The starting design was a 119-residue nanobody that had no reliably predicted way of sitting on its target, a glutaredoxin domain-containing protein from Bacillaceae. Every structure and binding outcome described here was computed, and none was measured.

The target sequence was: MRHRNVEVFISDNCKQSEQVMDQLDKWNISYSVKNITNSPAVLKEMQAHSVYSTPLVLVNGEKVHGFQKNKLQQMLGLINRMHSSRTQFSY

The nanobody began as: EVQLVESGGGLVQPGGSLTLSCAASGFSLRLYRVAWYRQAPGKKRELVAGINRGGSTKYMDSVKGRFTISRDNAKNSVYLQMNSLRAEDTAVYYCATSNTVNAPSPGVWGQGTLVTVSS

Here is the predicted structure of the unmutated complex.
Amino acid sequence: MRHRNVEVFISDNCKQSEQVMDQLDKWNISYSVKNITNSPAVLKEMQAHSVYSTPLVLVNGEKVHGFQKNKLQQMLGLINRMHSSRTQFSY
Amino acid sequence: EVQLVESGGGLVQPGGSLTLSCAASGFSLRLYRVAWYRQAPGKKRELVAGINRGGSTKYMDSVKGRFTISRDNAKNSVYLQMNSLRAEDTAVYYCATSNTVNAPSPGVWGQGTLVTVSS
């Protein structure tokens, strides 16, 4: 299996943070979570990427700020992967 | 402050039941995978049960069918229902958040609650 390093900076009161995690879970993507709420060190780490609000997704070090579903899908290679009918969703 | 507090441990006879609780304060538990671990004297801490954000669960083999992990996000809590308890279940039980898919990473841990199963 191909491994991706996916990191997600989130905060407790951030709907887009939940949307990112929900979508990554739906795609069955492994990721680590870094929560800035009540954590000055994590906040400083996020701001070192010149990003000042959650969510921030790092895909192999490349940043995606906010919930950008199509950009995440492309960066994770999900459009270019062979898929089965079992993984294709109707709305 | 960010904190997890376990409760519900105690002395129980073999075959008995206990419910452990893990309550979070200072952060929203719904955003995390949560697991129960246990450590008996002189032994390594071991994963007992885990529950992900969507409610899917996993269990160590020796507790399958006897223990049930659940979460109540409205109460910011996770529970471990322990049935058919055995002497080998005697341990200090800890809850912790997990921040990775592949292993527990540094996260928030509770102080533990003692479960003693004794005739």
């Amino acid at each position: 299996m191909r491994h991706r390093n996916v990191e997600v900076f989130i905060s407790d009161n951030c709907k887009q943070s939940e949307q990112v995690m929900d979508q990554l879970d739906k795609w069955n993507i492994s990721y680590s979570v870094k929560n800035i709420t009540n954590s000055p060190a994590v906040l400083k780490e996020m701001q070192a990427h010149s990003v000042y609000s959650t969510p921030l997704v790092l895909v192999n070090g490349e940043k995606v700020h906010g919930f950008q579903k199509n950009k995440l899908q492309q960066m994770l290679g999900l459009i270019n992967r062979m898929h089965s009918s079992r993984t294709q969703f109707s709305y | 402050e960010v904190q997890l507090v376990e409760s519900g441990g105690g002395l129980v006879q073999p075959g008995g039941s206990l419910t452990l609780s893990c309550a979070a304060s200072g952060f929203s538990l719904r955003l995390y995978r949560v697991a129960w671990y246990r450590q008996a004297p002189g032994k390594k801490r071991e994963l007992v049960a885990g529950i992900n954000r969507g409610g899917s669960t996993k269990y160590m083999d020796s507790v399958k069918g006897r223990f049930t992990i659940s979460r109540d996000n409205a109460k910011n809590s996770v529970y471990l229902q322990m049935n058919s308890l055995r002497a080998e279940d005697t341990a200090v039980y800890y809850c912790a958040t997990s921040n990775t898919v592949n292993a527990p990473s540094p996260g928030v841990w509770g102080q533990g609650t003692l479960v003693t199963v004794s005739s």

Residues are numbered sequentially along each chain, without an antibody numbering scheme. Each trial made replacements in the incumbent, the best nanobody so far, and was judged against it.

The first trial combined F27→H in CDR1 with R53→L in CDR2 and scored below the starting design. It exchanged an aromatic ring for a more polar one and removed a positive charge. Neither design had a dependable pose, so contacts could not explain the difference.

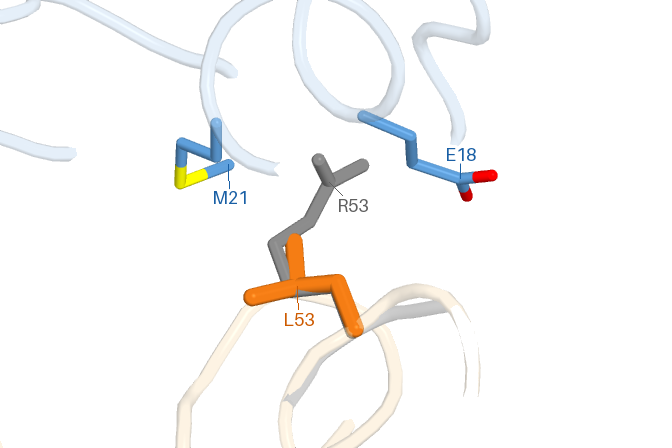
R53→L is shown near target E18 and M21, with the old binder laid onto the new pose, the old side chain gray, the new one orange and target residues blue. Here and below, any dashes link polar atoms that lie close in one sampled model; the text goes by what most predictions agree on, which may be fewer bonds.

V101→S and N102→H, both in CDR3, were together expected to enhance affinity, and this design became the incumbent. A defined pose emerged. Binder S101 lay against target Y31, pairing with it backbone to backbone and also hydrogen-bonding to its backbone through the hydroxyl, which valine lacks. Binder H102 rested on target S30, and its backbone bonded to target S90. Either replacement, or both, may have settled the loop.

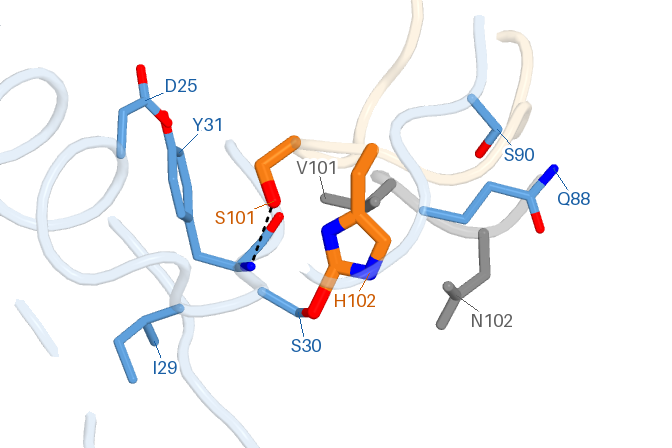
V101→S and N102→H are shown near target S30, Y31 and S90, with the old binder laid onto the new pose.

Pairing S101→V with G107→S was predicted to be damaging. The pose became uncertain again. Binder G107 had made no lasting contact, so losing the serine's bond to target Y31 was the more direct explanation, although replacing a flexible glycine could also have disturbed CDR3.

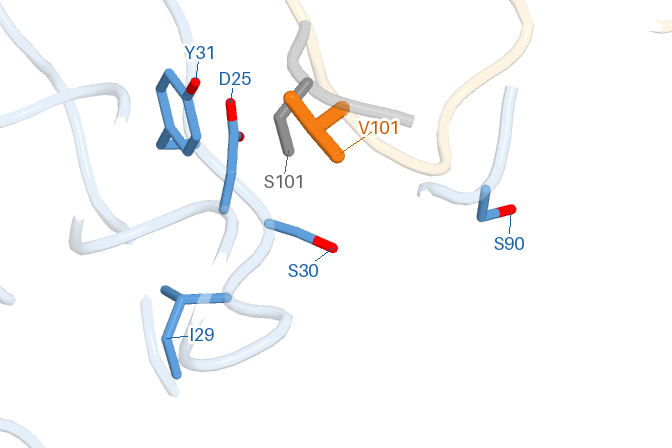
S101→V is shown beside target I29, S30 and Y31.

R53→Y, tried alone, scored far below the incumbent. The binder's arginine had lain across M21 on a target helix while forming salt bridges with neighbouring D22 and D25. Tyrosine offers a packing surface but no positive charge, which probably explains why the variant found no dependable pose.

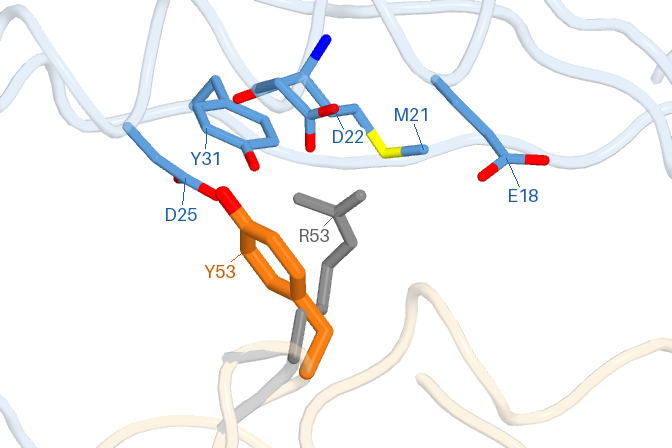
R53→Y is laid onto the earlier pose beside target M21, D22 and D25.

The CDR2 replacement N52→W was predicted to be tolerated, with no real gain, and was not kept. Asparagine had only grazed target F89, and tryptophan made no consistent contact. Aromatic neighbours on the target were evidently not enough to engage a large ring.

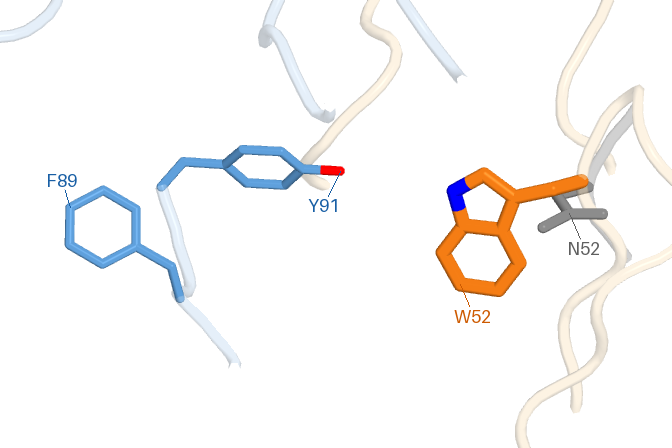
N52→W is shown near target F89 and Y91.

T57→W together with S101→L was expected to reduce affinity. Binder T57 had held no steady contact, whereas S101 had bonded to target Y31. Leucine cannot supply that hydroxyl bond, a plausible reason for the uncertain pose that followed, though the bulky tryptophan may have contributed.

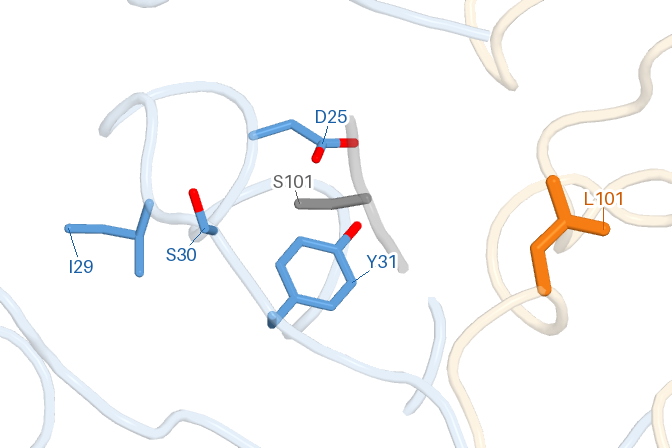
S101→L is laid onto the earlier pose near target I29, S30 and Y31.

With F27→Y, the design scored level with the incumbent, which stayed in place. Both rings merely brushed target D12, and the added hydroxyl found no hydrogen-bond partner on the target.

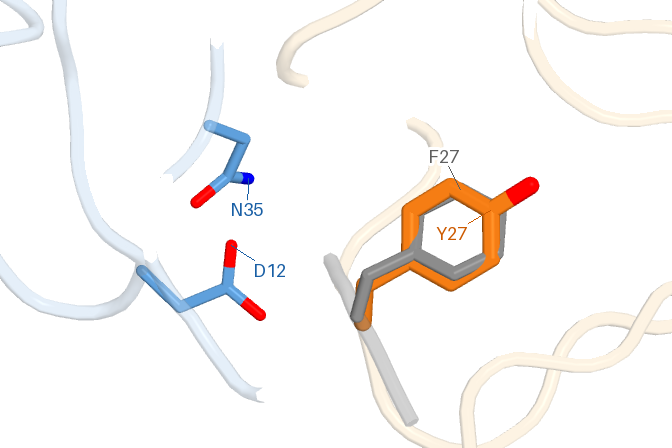
F27→Y is shown near target D12 and N35.

G26→T left predicted affinity about the same and was not adopted. The glycine backbone had hydrogen-bonded to target N38, while threonine held no steady contact, suggesting that this bond contributed little.

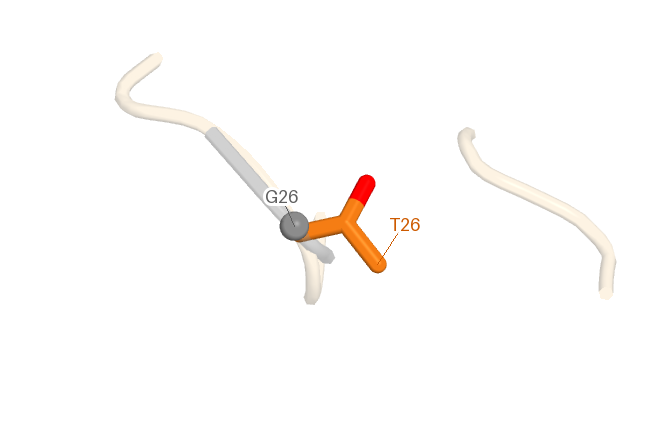
G26→T is shown with the old binder laid onto the new pose and no target residue close enough to draw.

A trial of H102→I and P104→L scored below the incumbent. The histidine had rested on target S30 and the proline on target Y91, but the variant could not be placed reliably. The loss of a polar ring, of proline's backbone restraint, or of both may have unsettled CDR3.

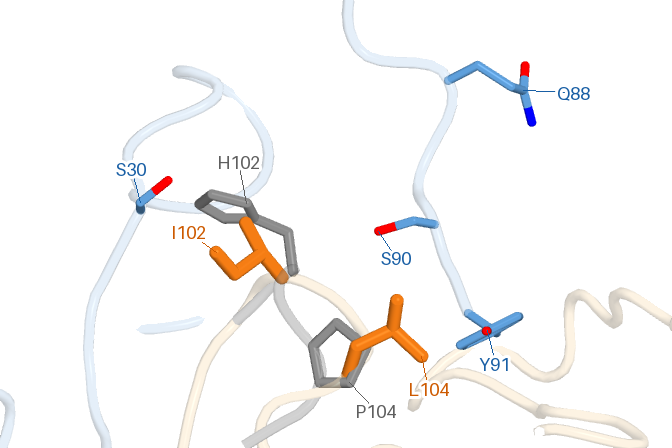
H102→I and P104→L are shown near target S30, S90 and Y91.

The combination S56→M, K58→Y and T100→W was predicted to be damaging. Binder S56 had lacked a steady contact, K58 had skimmed target F89, and T100 had packed against target S32. No clear pose survived. Tryptophan may have crowded the CDR3 contact, but its effect was not isolated.

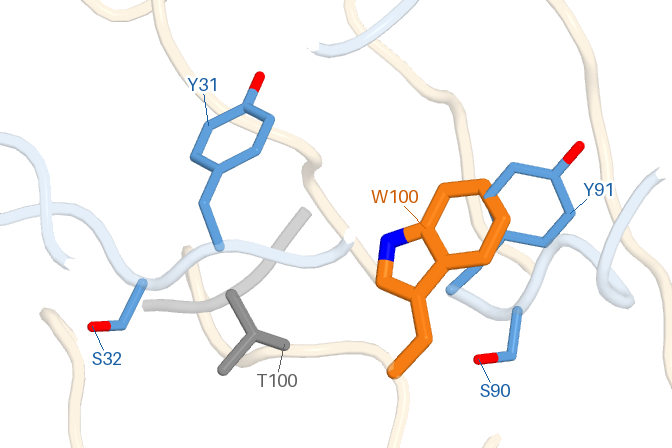
T100→W is laid onto the earlier pose near target Y31, S32 and Y91.

Reduced affinity was expected from N52→M with S101→M. The pose again became doubtful. Binder position 52, only lightly touching target F89, had already accepted tryptophan, so suspicion fell mainly on the loss of the small serine bonded to target Y31.

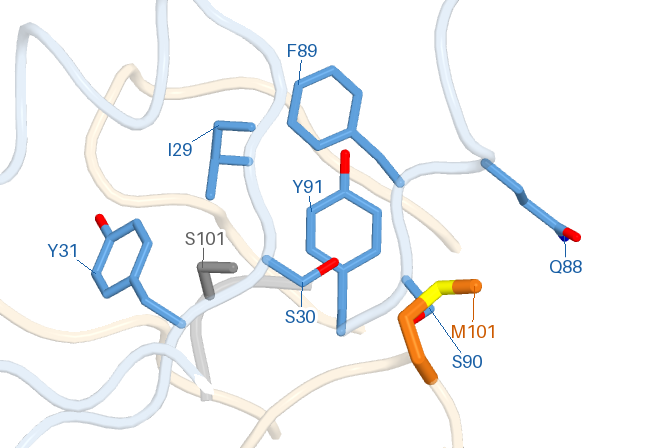
S101→M is laid onto the earlier pose near target S30, Y31 and F89.

P104→F was predicted to be advantageous and was carried forward. Like proline, phenylalanine packed against target Y91. As the partner was unchanged, the gain may have come from a better fit between aromatic side chains or from a freer loop backbone.

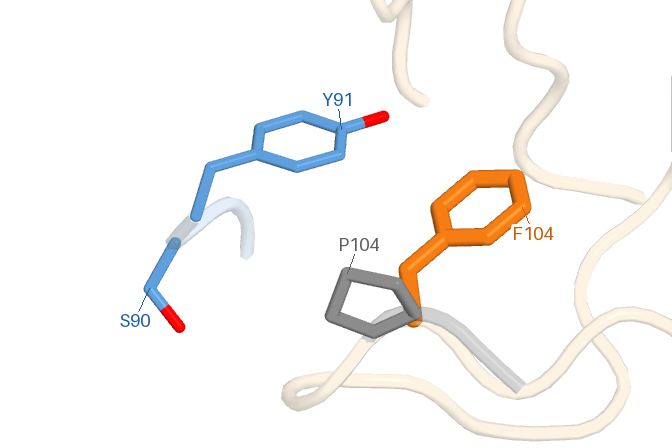
P104→F is shown beside target S90 and Y91.

Together, I51→A, S101→A and F104→S scored far below the new incumbent. Binder I51 had lightly touched target F89 and Y91, S101 had bonded to target Y31, and F104 had leaned on target Y91. The variant had no trustworthy pose, perhaps because it gave up a hydroxyl and much nonpolar surface at once.

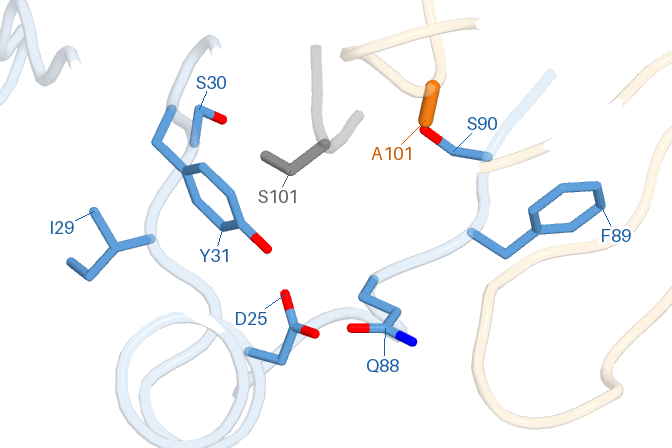
S101→A is laid onto the earlier pose near target I29, S30 and Y31.

G26→E was predicted to be tolerated, and the incumbent stood. The backbone bond to target N38 persisted, but the new charge formed no salt bridge. Elsewhere, binder S28 lost its packing against target D12, as did binder L47 and K58 against target Y91, at no evident net cost.

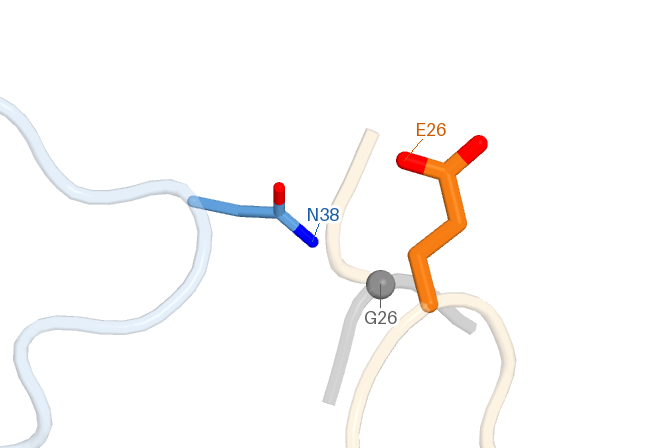
G26→E is shown beside target N38.

The CDR1 pair R30→K and Y32→N scored above the incumbent and succeeded it. Lysine preserved the salt bridge to target E18, whereas asparagine gave up the tyrosine's packing against target V33 and hydrogen bond to target N35. The pose shifted. Binder H102 gained contact with target I29, while binder L31, L47 and N52 lost contact with target D12, Y91 and F89, respectively. These contacts did not readily explain the gain, though a smaller residue at binder position 32 may have allowed better seating.

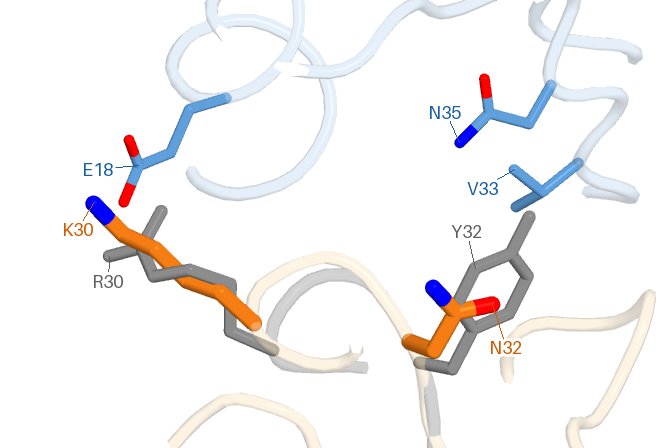
R30→K and Y32→N are shown near target E18, V33 and N35.

G26→Y, K30→R and S105→T were jointly expected to enhance affinity, and all were kept. The tyrosine retained the backbone bond to target N38, the restored arginine still paired with target E18, and neither serine nor threonine at binder position 105 made a steady contact. Binder H102 no longer packed against target I29. Nothing in these contacts identified the source of the improvement.

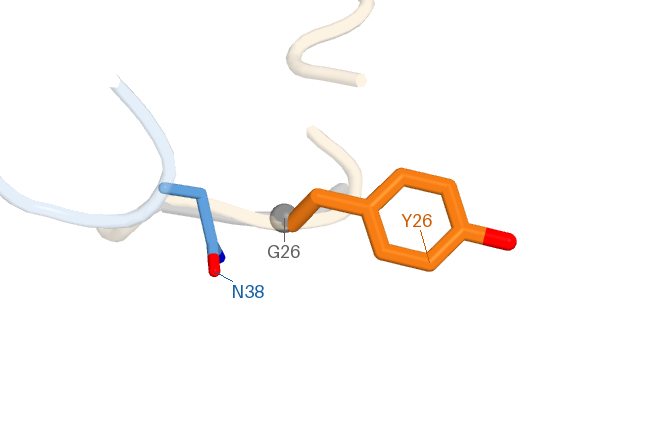
G26→Y is shown beside target N38.

On its own, R53→N was predicted to be severely damaging. Arginine had packed against target M21, hydrogen-bonded to its backbone and bridged to target D22 and D25. With short, neutral asparagine, no reliable pose remained. Taken with the tyrosine result, this suggested that the site called for both reach and positive charge.

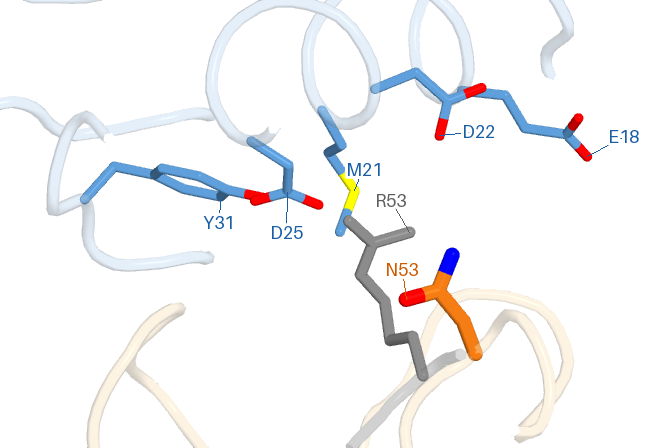
R53→N is shown near target M21, D22 and D25.

N32→Y with H102→L scored far below the incumbent. Tyrosine recovered its bond to target N35, and binder L31 again packed against target D12. Leucine still lay against target S30 but lost the hydrogen bonds that histidine had by then formed with target N28 and S30. That loss, the returning bulk of tyrosine, or both probably outweighed the recovered contacts.

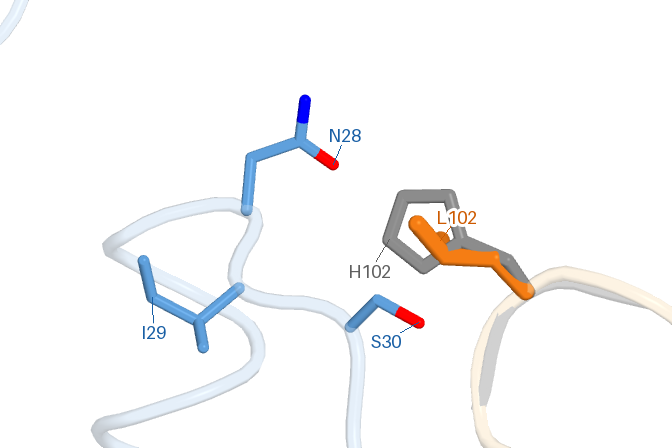
H102→L is shown near target N28, I29 and S30.

G54→R with H102→L was expected to reduce affinity. Arginine added a salt bridge to target D22 where glycine had made no steady contact, and binder S101 gained a bond to the backbone of target I29. Leucine again kept the packing but lacked the bonds to target N28 and S30. This shared loss pointed to the value of histidine's polar ring, although neither trial isolated it.

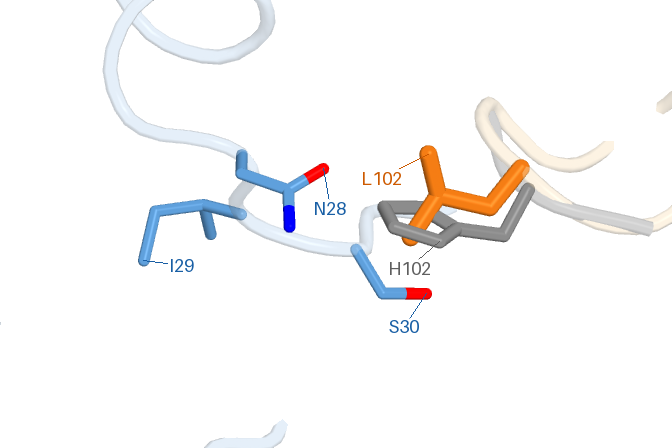
H102→L is shown with target N28, I29 and S30 alongside.

The best design overall carried G26→Y, Y32→N, V101→S, N102→H, P104→F and S105→T. It scored far above the start and had a confidently predicted interface.

Its sequence was: EVQLVESGGGLVQPGGSLTLSCAASYFSLRLNRVAWYRQAPGKKRELVAGINRGGSTKYMDSVKGRFTISRDNAKNSVYLQMNSLRAEDTAVYYCATSNTSHAFTPGVWGQGTLVTVSS

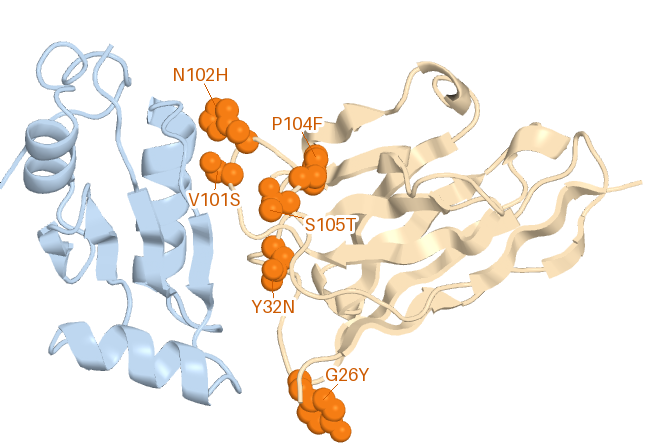
The final complex is shown with the target pale blue, the binder pale orange and side chains that differ from the start as orange spheres.

The predictions favored a binder that engaged both the target's acidic helix and its loop and strand from N28 to V33. At the helix, the clearest requirement was arginine at binder position 53, lying over target M21 and reaching D22 and D25. A positive residue at binder position 30, either arginine or lysine, paired with target E18, while the binder's nonpolar L31 packed against target I10, E18 and M21. Binder S28 and Y26 added backbone bonds to target D12 and N38, respectively.

Along the loop and strand, binder N99 and S101 paired backbones with target V33 and Y31, and binder T100 rested on target S32. Here the predictions favored a small hydroxyl side chain at binder position 101 and a hydrogen-bonding ring at 102, although that evidence came from combined replacements. Phenylalanine was preferred to proline at binder position 104, even though its contact with target Y91 was not among those of the final interface, and the best designs had asparagine at binder position 32.

The choices to avoid, by these predictions, were neutral residues at binder position 53 and aliphatic ones at 101 or 102. Extra bulk at the binder's peripheral positions 27 and 52 brought no predicted benefit, and new contacts elsewhere did not rescue designs that gave up the histidine's hydrogen bonds.